User: The target is a DUF4440 domain-containing protein from Micrococcales.

Target sequence: MAGDVAELDSILADEFTLTHMTGYVQSKAEWLDAIDTGQMQYHRMETMEATINTEGTTPGLTARTLTDATIWGSRATWRLTLRSWFEPHEDEWVITRTVASTW

Starting minibinder: NSSSISVSNISLALLILLIIIILLRMRAEDPEARRYRRRVERLLRRLAEKAGGYSEGEYTIRKENMNEEAEEILEEIFEVYEEYKRKR

A model of the two together, with the target as the first chain:
């Protein structure tokens, strides 16, 4: 878990945002802090399907997941579709936005 | 860091994320980078055709269709990337 925060920090843009199913937009710092303090706990994550688009001006990843997580005190198996977008940063590519919806 | 990556120890989400990062890092303009990128793209298409579907630059991979052959393709993708990194 702790190592996961460091890995996330390295692949996320400083201005990264996560939009939750409720429409709440969470900043990178807020999200990583929620993971680090245990407000978001990943117990198990399973990706059922992923679609990669690496061409054009908006490369992206769409993943359908089953995520057993405790999020703000509520534990459930969340059926989340995560859409992520990438932008170049120096010699790397980072994720600038992820939007969660249900499936 | 793909040199120590084992397909059996990494969730599909992390593997797919790593593949997209690898392809994006191979967007350099020099001919060697383009050659390696094409090799990875061919392998990714094969993987998608085995485990999901490919259409117009979109590669879909489903967990239920992952098998030993698909995992071997994933390993080959990471090996190509390691080779590319040694040449930089």
């Amino acid at each position: 878990m702790a190592g996961d925060v460091a890995e996330l920090d390295s692949i996320l843009a400083d201005e990264f945002t996560l939009t939750h199913m409720t429409g709440y937009v969470q900043s990178k710092a807020e999200w990583l802090d929620a993971i680090d303090t245990g407000q978001m706990q990943y117990h198990r994550m399973e990706t059922m399907e992923a679609t990669i688009n690496t061409e054009g001006t908006t490369p992206g990843l769409t993943a359908r997941t089953l995520t057993d997580a405790t999020i703000w005190g509520s534990r459930a198996t969340w059926r989340l579709t995560l859409r992520s977008w990438f932008e170049p940063h120096e010699d790397e590519w980072v994720i600038t936005r992820t939007v969660a919806s249900t499936w | 860091n793909s040199s120590s990556i084992s397909v059996s120890n990494i969730s599909l989400a992390l593997l797919i994320l790593l593949i997209i990062i690898i392809l994006l890092r191979m967007r350099a303009e020099d001919p060697e980078a383009r050659r390696y990128r094409r090799r990875v793209e061919r392998l990714l298409r094969r993987l998608a055709e085995k485990a999901g579907g490919y259409s117009e630059g979109e590669y879909t991979i489903r967990k239920e269709n992952m098998n030993e052959e698909a995992e071997e393709i994933l390993e080959e993708i990471f090996e190509v990337y390691e080779e590319y990194k040694r040449k930089r």

Expert: Every structure and outcome here is a computational prediction, not a laboratory measurement.

User: What does the binder mutation p.Ile20Val do? Ile20, in the first helix, rests against target Ile52 and Phe86.

Expert: The mutant scores level with the start, which remains the running best. Valine keeps both contacts and adds target Leu61, so a smaller hydrophobic side chain seems adequate.

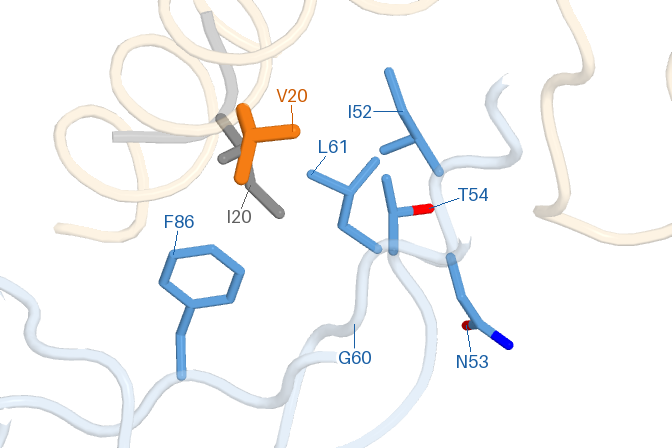
Binder p.Ile20Val near target Ile52, Leu61 and Phe86, with the old side chain gray, the new one orange and target residues blue. The close-ups each come from a single predicted structure, whose polar contacts are dashed; only those that persist from model to model count as bonds in the text.

User: What about p.Ile16Phe + p.Arg27Tyr? Helical Ile16 touches target Ala50, Ile52 and Leu61, while loop residue Arg27 hydrogen-bonds to the target's Thr54 backbone.

Expert: It roughly ties the running best and is set aside. Phenylalanine covers the same patch, and tyrosine finds no lasting partner. The patch apparently accepts a ring, and the arginine's bond may be dispensable.

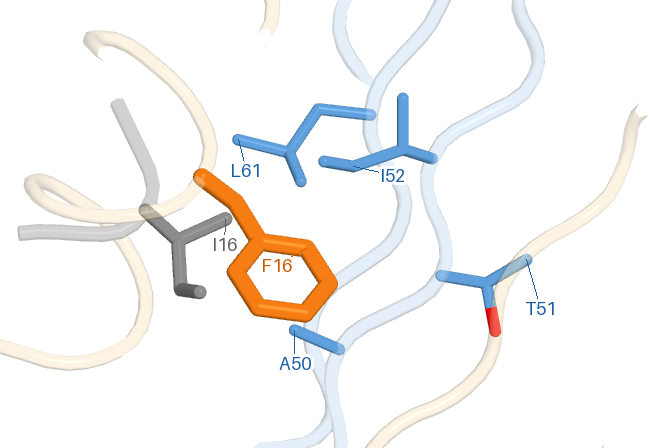
Binder p.Ile16Phe beside target Ala50, Ile52 and Leu61.

User: And p.Ile20Met + p.Arg25Ala + p.Tyr59Leu + p.Lys63Val? Ile20 meets target Ile52 and Phe86, and Arg25 grazes target Asp91. Second-strand Tyr59 and loop residue Lys63 pack and pair backbones with target Ile52 and Met48, respectively, and Lys63 salt-bridges target Glu46.

Expert: This scores below the running best. The binder shifts, with Met20 and Ala25 out of contact. Both backbone pairings survive, but Leu59 loses the packing, and Val63 touches target Thr47 and Met48 without the salt bridge. Any of these losses could contribute.

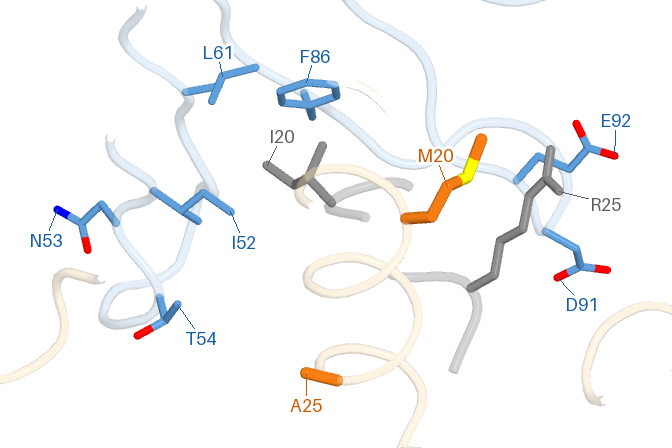
Binder p.Ile20Met + p.Arg25Ala with target Ile52, Phe86 and Asp91.

User: How does p.Leu17His + p.Leu23Ser + p.Leu44Glu + p.Lys63Gln fare? Leu17 contacts target Phe86, Leu23 brushes target Thr54, second-helix Leu44 meets target Ile52, and Lys63 pairs with target Glu46.

Expert: It falls below the running best. His17 and Glu44 make no stable contact, and Ser23 only skims the target. Gln63 holds target Met48 but lacks the charge for a salt bridge. Lost hydrophobic packing and lost charge pairing are both plausible causes.

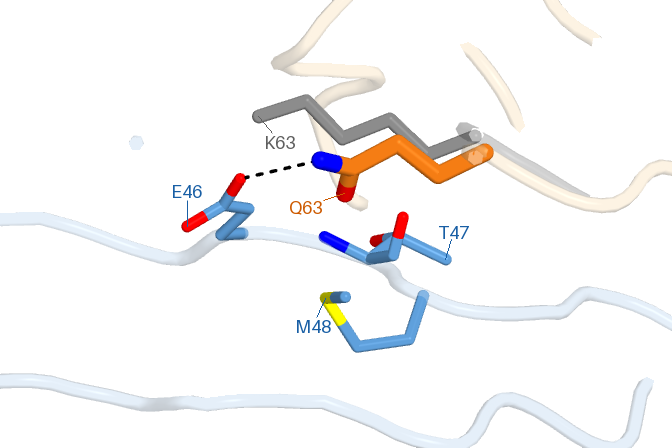
Binder p.Lys63Gln beside target Glu46, Thr47 and Met48.

User: What happens with p.Leu24His + p.Leu44Lys? Leu24, late in the first helix, lies against target Pro59 and Trp93, and Leu44 against target Ile52.

Expert: The mutant scores far below the running best. It cannot be placed reliably on the target, so its contacts are unknown. Polar replacements for two leucines may disrupt the interface or the binder's own fold.

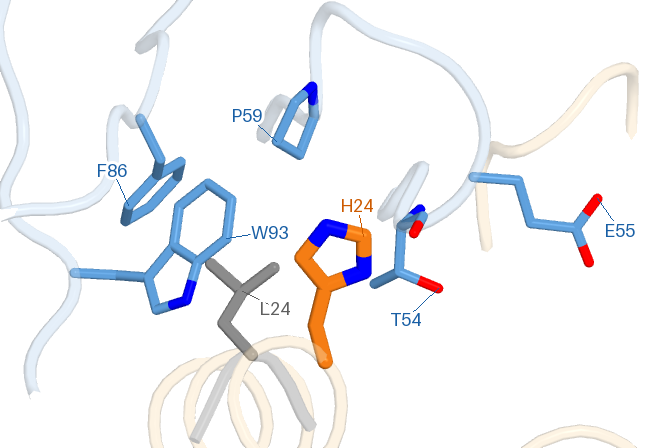
Binder p.Leu24His, overlaid on the earlier design's pose, near target Pro59 and Trp93.

User: And p.Ala13Gly + p.Leu24Met? Ala13, in the first helix, just reaches target Thr47, while Leu24 contacts target Pro59 and Trp93.

Expert: The result is about even, so the running best stands. Both positions keep their contacts, and methionine probably substitutes for leucine because it is similarly sized and nonpolar.

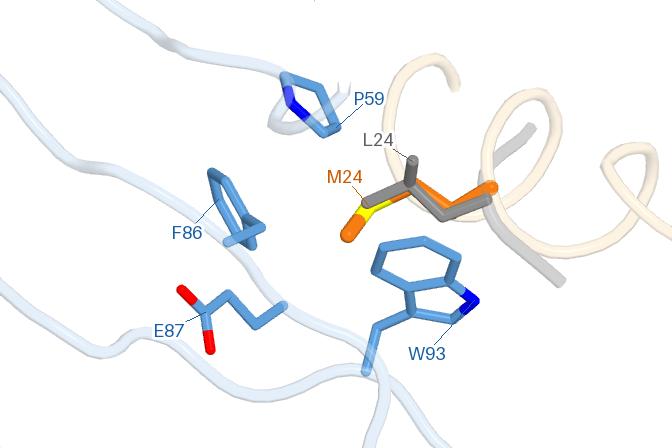
Binder p.Leu24Met with target Pro59, Phe86 and Trp93.

User: What of p.Arg25Ala + p.Ile61Val? Arg25 grazes target Asp91, and Ile61, in the second strand, pairs backbones with target Ala50.

Expert: It scores on a par with the running best and is not kept. The pose moves and Ala25 sits clear of the target, but Val61 retains the pairing. Backbone bonds need no particular side chain, which may explain the tolerance.

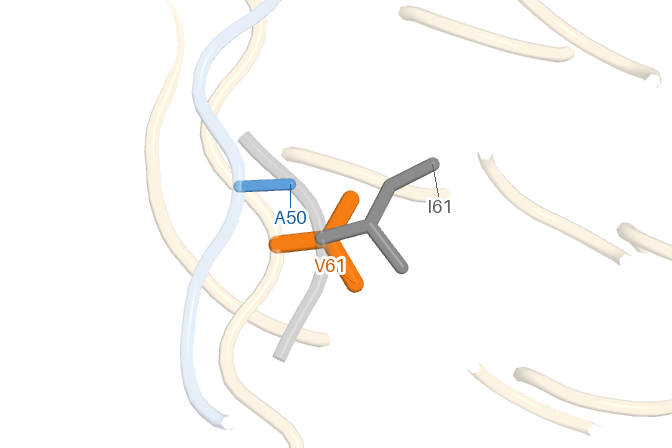
Binder p.Ile61Val opposite target Ala50.

User: How about p.Ile20Tyr + p.Ser55Arg? Ile20 touches target Ile52 and Phe86, while first-strand Ser55 has no regular partner.

Expert: This scores above the start and becomes the running best. Tyr20 keeps both contacts, adds target Pro59 and Gly60, and hydrogen-bonds to their backbones. Binder Ala13 and Leu17 also gain packing. Arg55 stays out of contact, so the larger ring and its hydroxyl are the likelier cause, although neither mutation is tested alone.

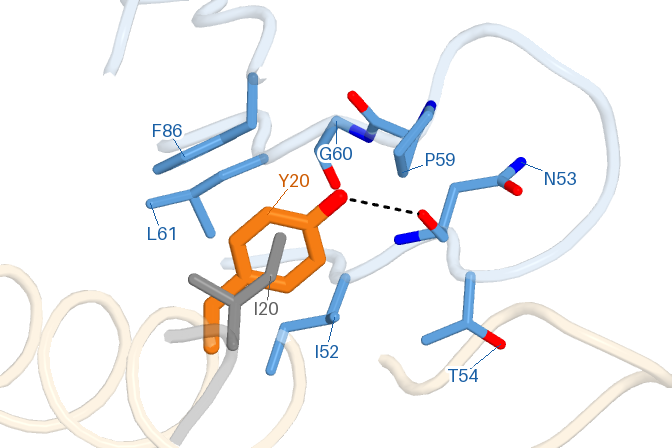
Binder p.Ile20Tyr among target Ile52, Pro59, Gly60 and Phe86.

User: On that background, what does p.Leu24Val + p.Arg25Phe do? Leu24 now packs against target Phe86 and Trp93, with a backbone hydrogen bond to the latter. Arg25 brushes target Glu92 and Trp93.

Expert: It ties the running best, more or less, and is dropped. Val24 scarcely reaches target Trp93, and Phe25 has no partner. The binder shifts, trading some contacts for new ones through its Leu12 and Leu15, which may offset the losses.

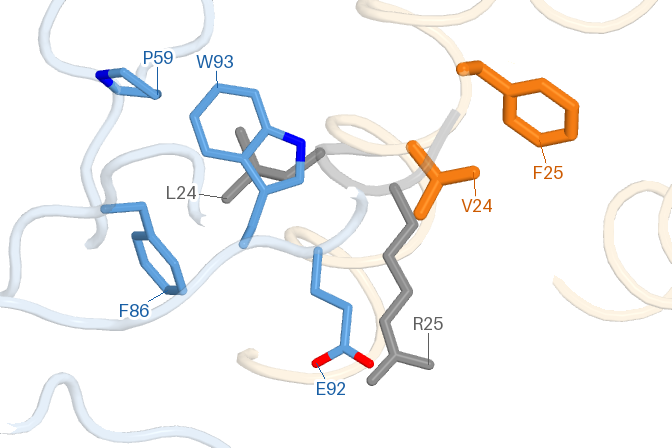
Binder p.Leu24Val + p.Arg25Phe near target Phe86, Glu92 and Trp93.

User: And p.Ile16Val + p.Tyr59Ser? Ile16 touches target Ala50 and Ile52. Tyr59 pairs backbones with target Ile52 and leans on target Ile52 and Thr54.

Expert: The pair scores below the running best. Val16 keeps its contacts and adds target Leu61, whereas Ser59 retains only the backbone bond. Losing the aromatic ring's packing is the more likely cost.

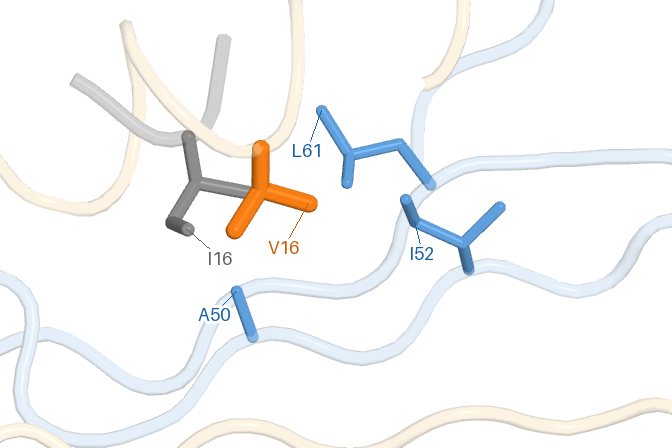
Binder p.Ile16Val with target Ala50, Ile52 and Leu61.

User: What about p.Ile21Glu + p.Glu58Asp? Helical Ile21 has no consistent target contact, while strand residue Glu58 touches and hydrogen-bonds to target Asn53.

Expert: It comes in below the running best. Glu21 meets target Trp93, and Asp58 keeps the hydrogen bond while packing against target Thr51. These contacts do not explain the drop, though added negative charge may suit this acidic target poorly.

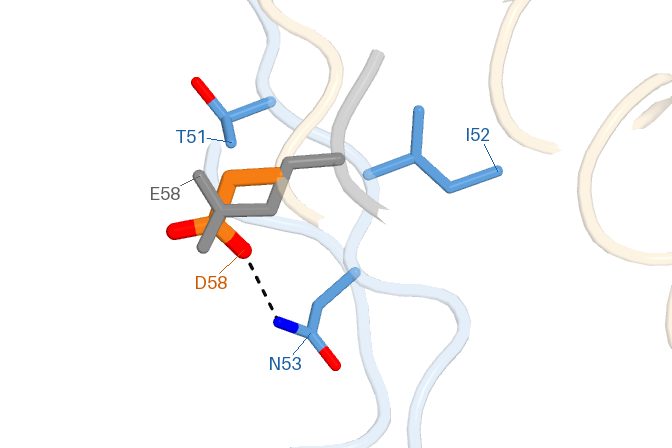
Binder p.Glu58Asp beside target Thr51 and Asn53.

User: How does p.Leu44Trp + p.Thr60Leu do? Leu44 contacts target Ile52. Thr60, in the second strand, touches target Glu49 and hydrogen-bonds to target Thr51.

Expert: It lands far below the running best, with no dependable binding geometry. Tryptophan may be too bulky, and leucine lacks threonine's hydrogen-bonding hydroxyl, but their effects cannot be separated.

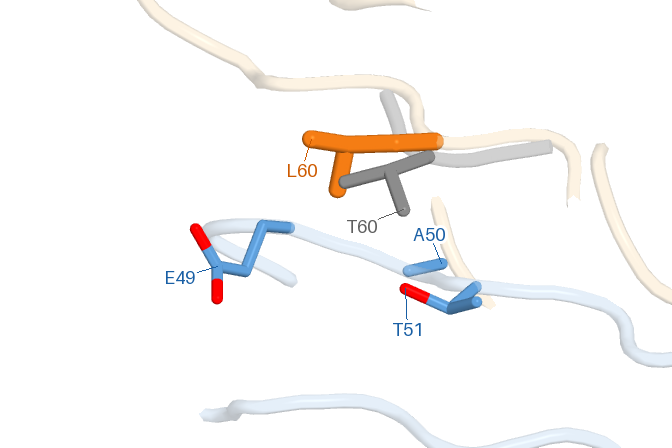
Binder p.Thr60Leu with target Glu49, Ala50 and Thr51.

User: And p.Ala13Arg + p.Gly57Gln? Ala13 rests on target Thr47, and loop residue Gly57 pairs backbones with target Thr54.

Expert: This scores about level, leaving the running best unchanged. Arg13 adds target Ala63 and Leu82 and a backbone hydrogen bond with target Thr47. Gln57 keeps its pairing and reaches target Glu55. Why the extra contacts bring no gain is unclear.

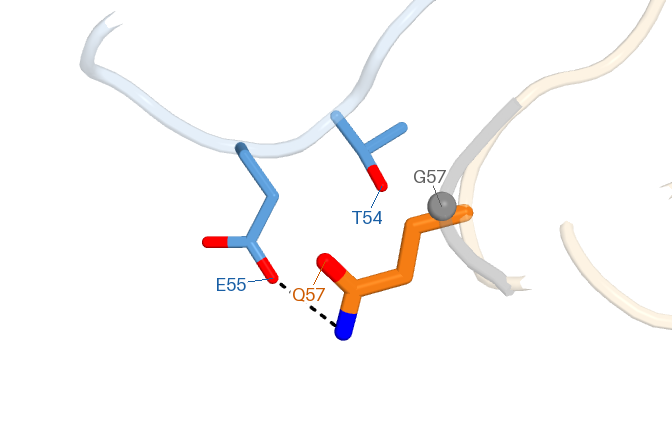
Binder p.Gly57Gln near target Thr54 and Glu55.

User: What does p.Ile16Met + p.Leu17Thr give? Ile16 meets target Ala50 and Ile52, and Leu17 meets target Leu61 and Phe86.

Expert: It scores above the running best and replaces it. Met16 adds target Thr51, while Thr17 keeps only target Phe86. Binder Leu12 and Ile21 gain packing, though Tyr20 loses its hydrogen bonds and its contact with target Pro59. A flexible methionine beside a smaller neighbor may let the helix settle more closely.

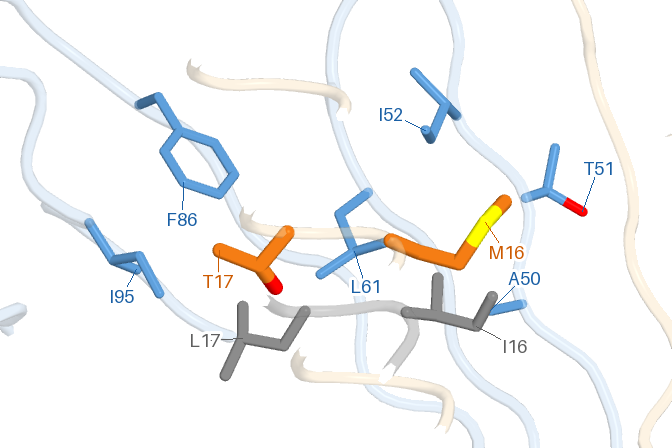
Binder p.Ile16Met + p.Leu17Thr with target Ala50, Thr51, Ile52 and Phe86.

User: What about p.Ala13Gln alone? Ala13 still rests on target Thr47.

Expert: The mutant scores above the running best and is carried forward. Gln13 spans target Thr47 and Ala63, and binder Leu24 picks up target Phe86. Reach probably helps, but arginine also reaches there without a gain. Glutamine's size or neutrality may fit better, although those mutants differ elsewhere too.

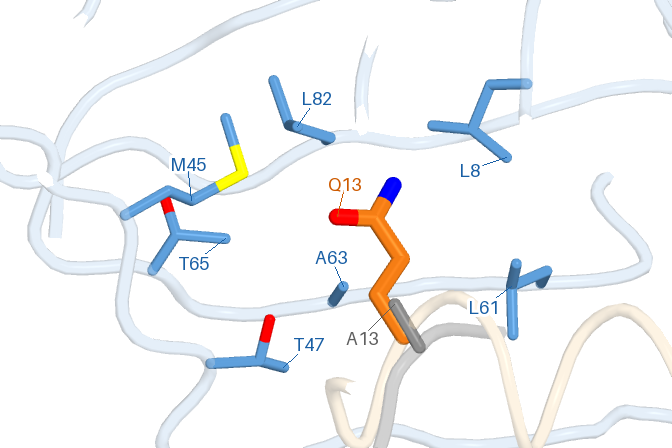
Binder p.Ala13Gln near target Leu8, Thr47 and Ala63.

User: And p.Leu14Lys + p.Arg25Lys + p.Glu58Val + p.Leu74Ala? Leu14 touches target Glu7, Arg25 grazes target Trp93, Glu58 hydrogen-bonds to target Asn53, and third-helix Leu74 has no stable target contact.

Expert: Together they score above the running best, and all are kept. Lys14 lies against target Glu7 and Leu8, and Lys25 salt-bridges target Glu92. Val58 gives up the hydrogen bond, and Ala74 remains out of contact. Binder Glu56 also no longer crowds the like-charged target Glu55. Better charge matching is a reasonable inference, with no single mutation isolated.

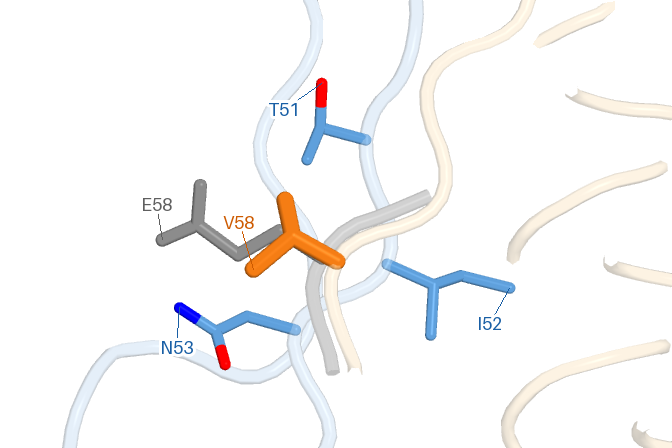
Binder p.Glu58Val beside target Thr51, Ile52 and Asn53.

User: Which design is best overall?

Expert: This last one, which scores far above the start and has a confidently predicted interface. It carries p.Ala13Gln + p.Leu14Lys + p.Ile16Met + p.Leu17Thr + p.Ile20Tyr + p.Arg25Lys + p.Ser55Arg + p.Glu58Val + p.Leu74Ala.

Final sequence: NSSSISVSNISLQKLMTLIYIILLKMRAEDPEARRYRRRVERLLRRLAEKAGGYREGVYTIRKENMNEEAEEIAEEIFEVYEEYKRKR

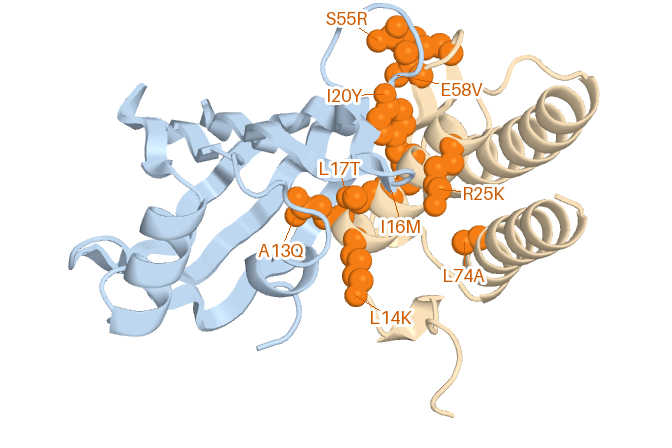
The final complex, with the target pale blue, the binder pale orange and side chains that differ from the start as orange spheres.

User: What does this target want from a binder?

Expert: The predictions favor a helix covering the hydrophobic surface around target Ala50, Ile52, Phe86 and Trp93. On the binder, that means Met16 and aromatic Tyr20, supported by small Thr17 and nonpolar Leu12, Ile21 and Leu24. At the edges, they favor Gln13 reaching target Thr47 and Ala63, and lysines at 14 and 25 near target Glu7 and Glu92.

They also favor a strand in which binder positions 57, 59, 61 and 63 pair backbones with target Thr54, Ile52, Ala50 and Met48. Its preferred side chains are a ring at 59, a hydroxyl at 60 for target Thr51, and positive charges at 62 and 63 for target Glu49 and Glu46.

The warnings come from combined mutations, so they are tentative. The predictions disfavor charge or extra bulk at binder position 44, histidine at 17 or 24, an acid at 21, and replacing binder Tyr59, Thr60 or Lys63.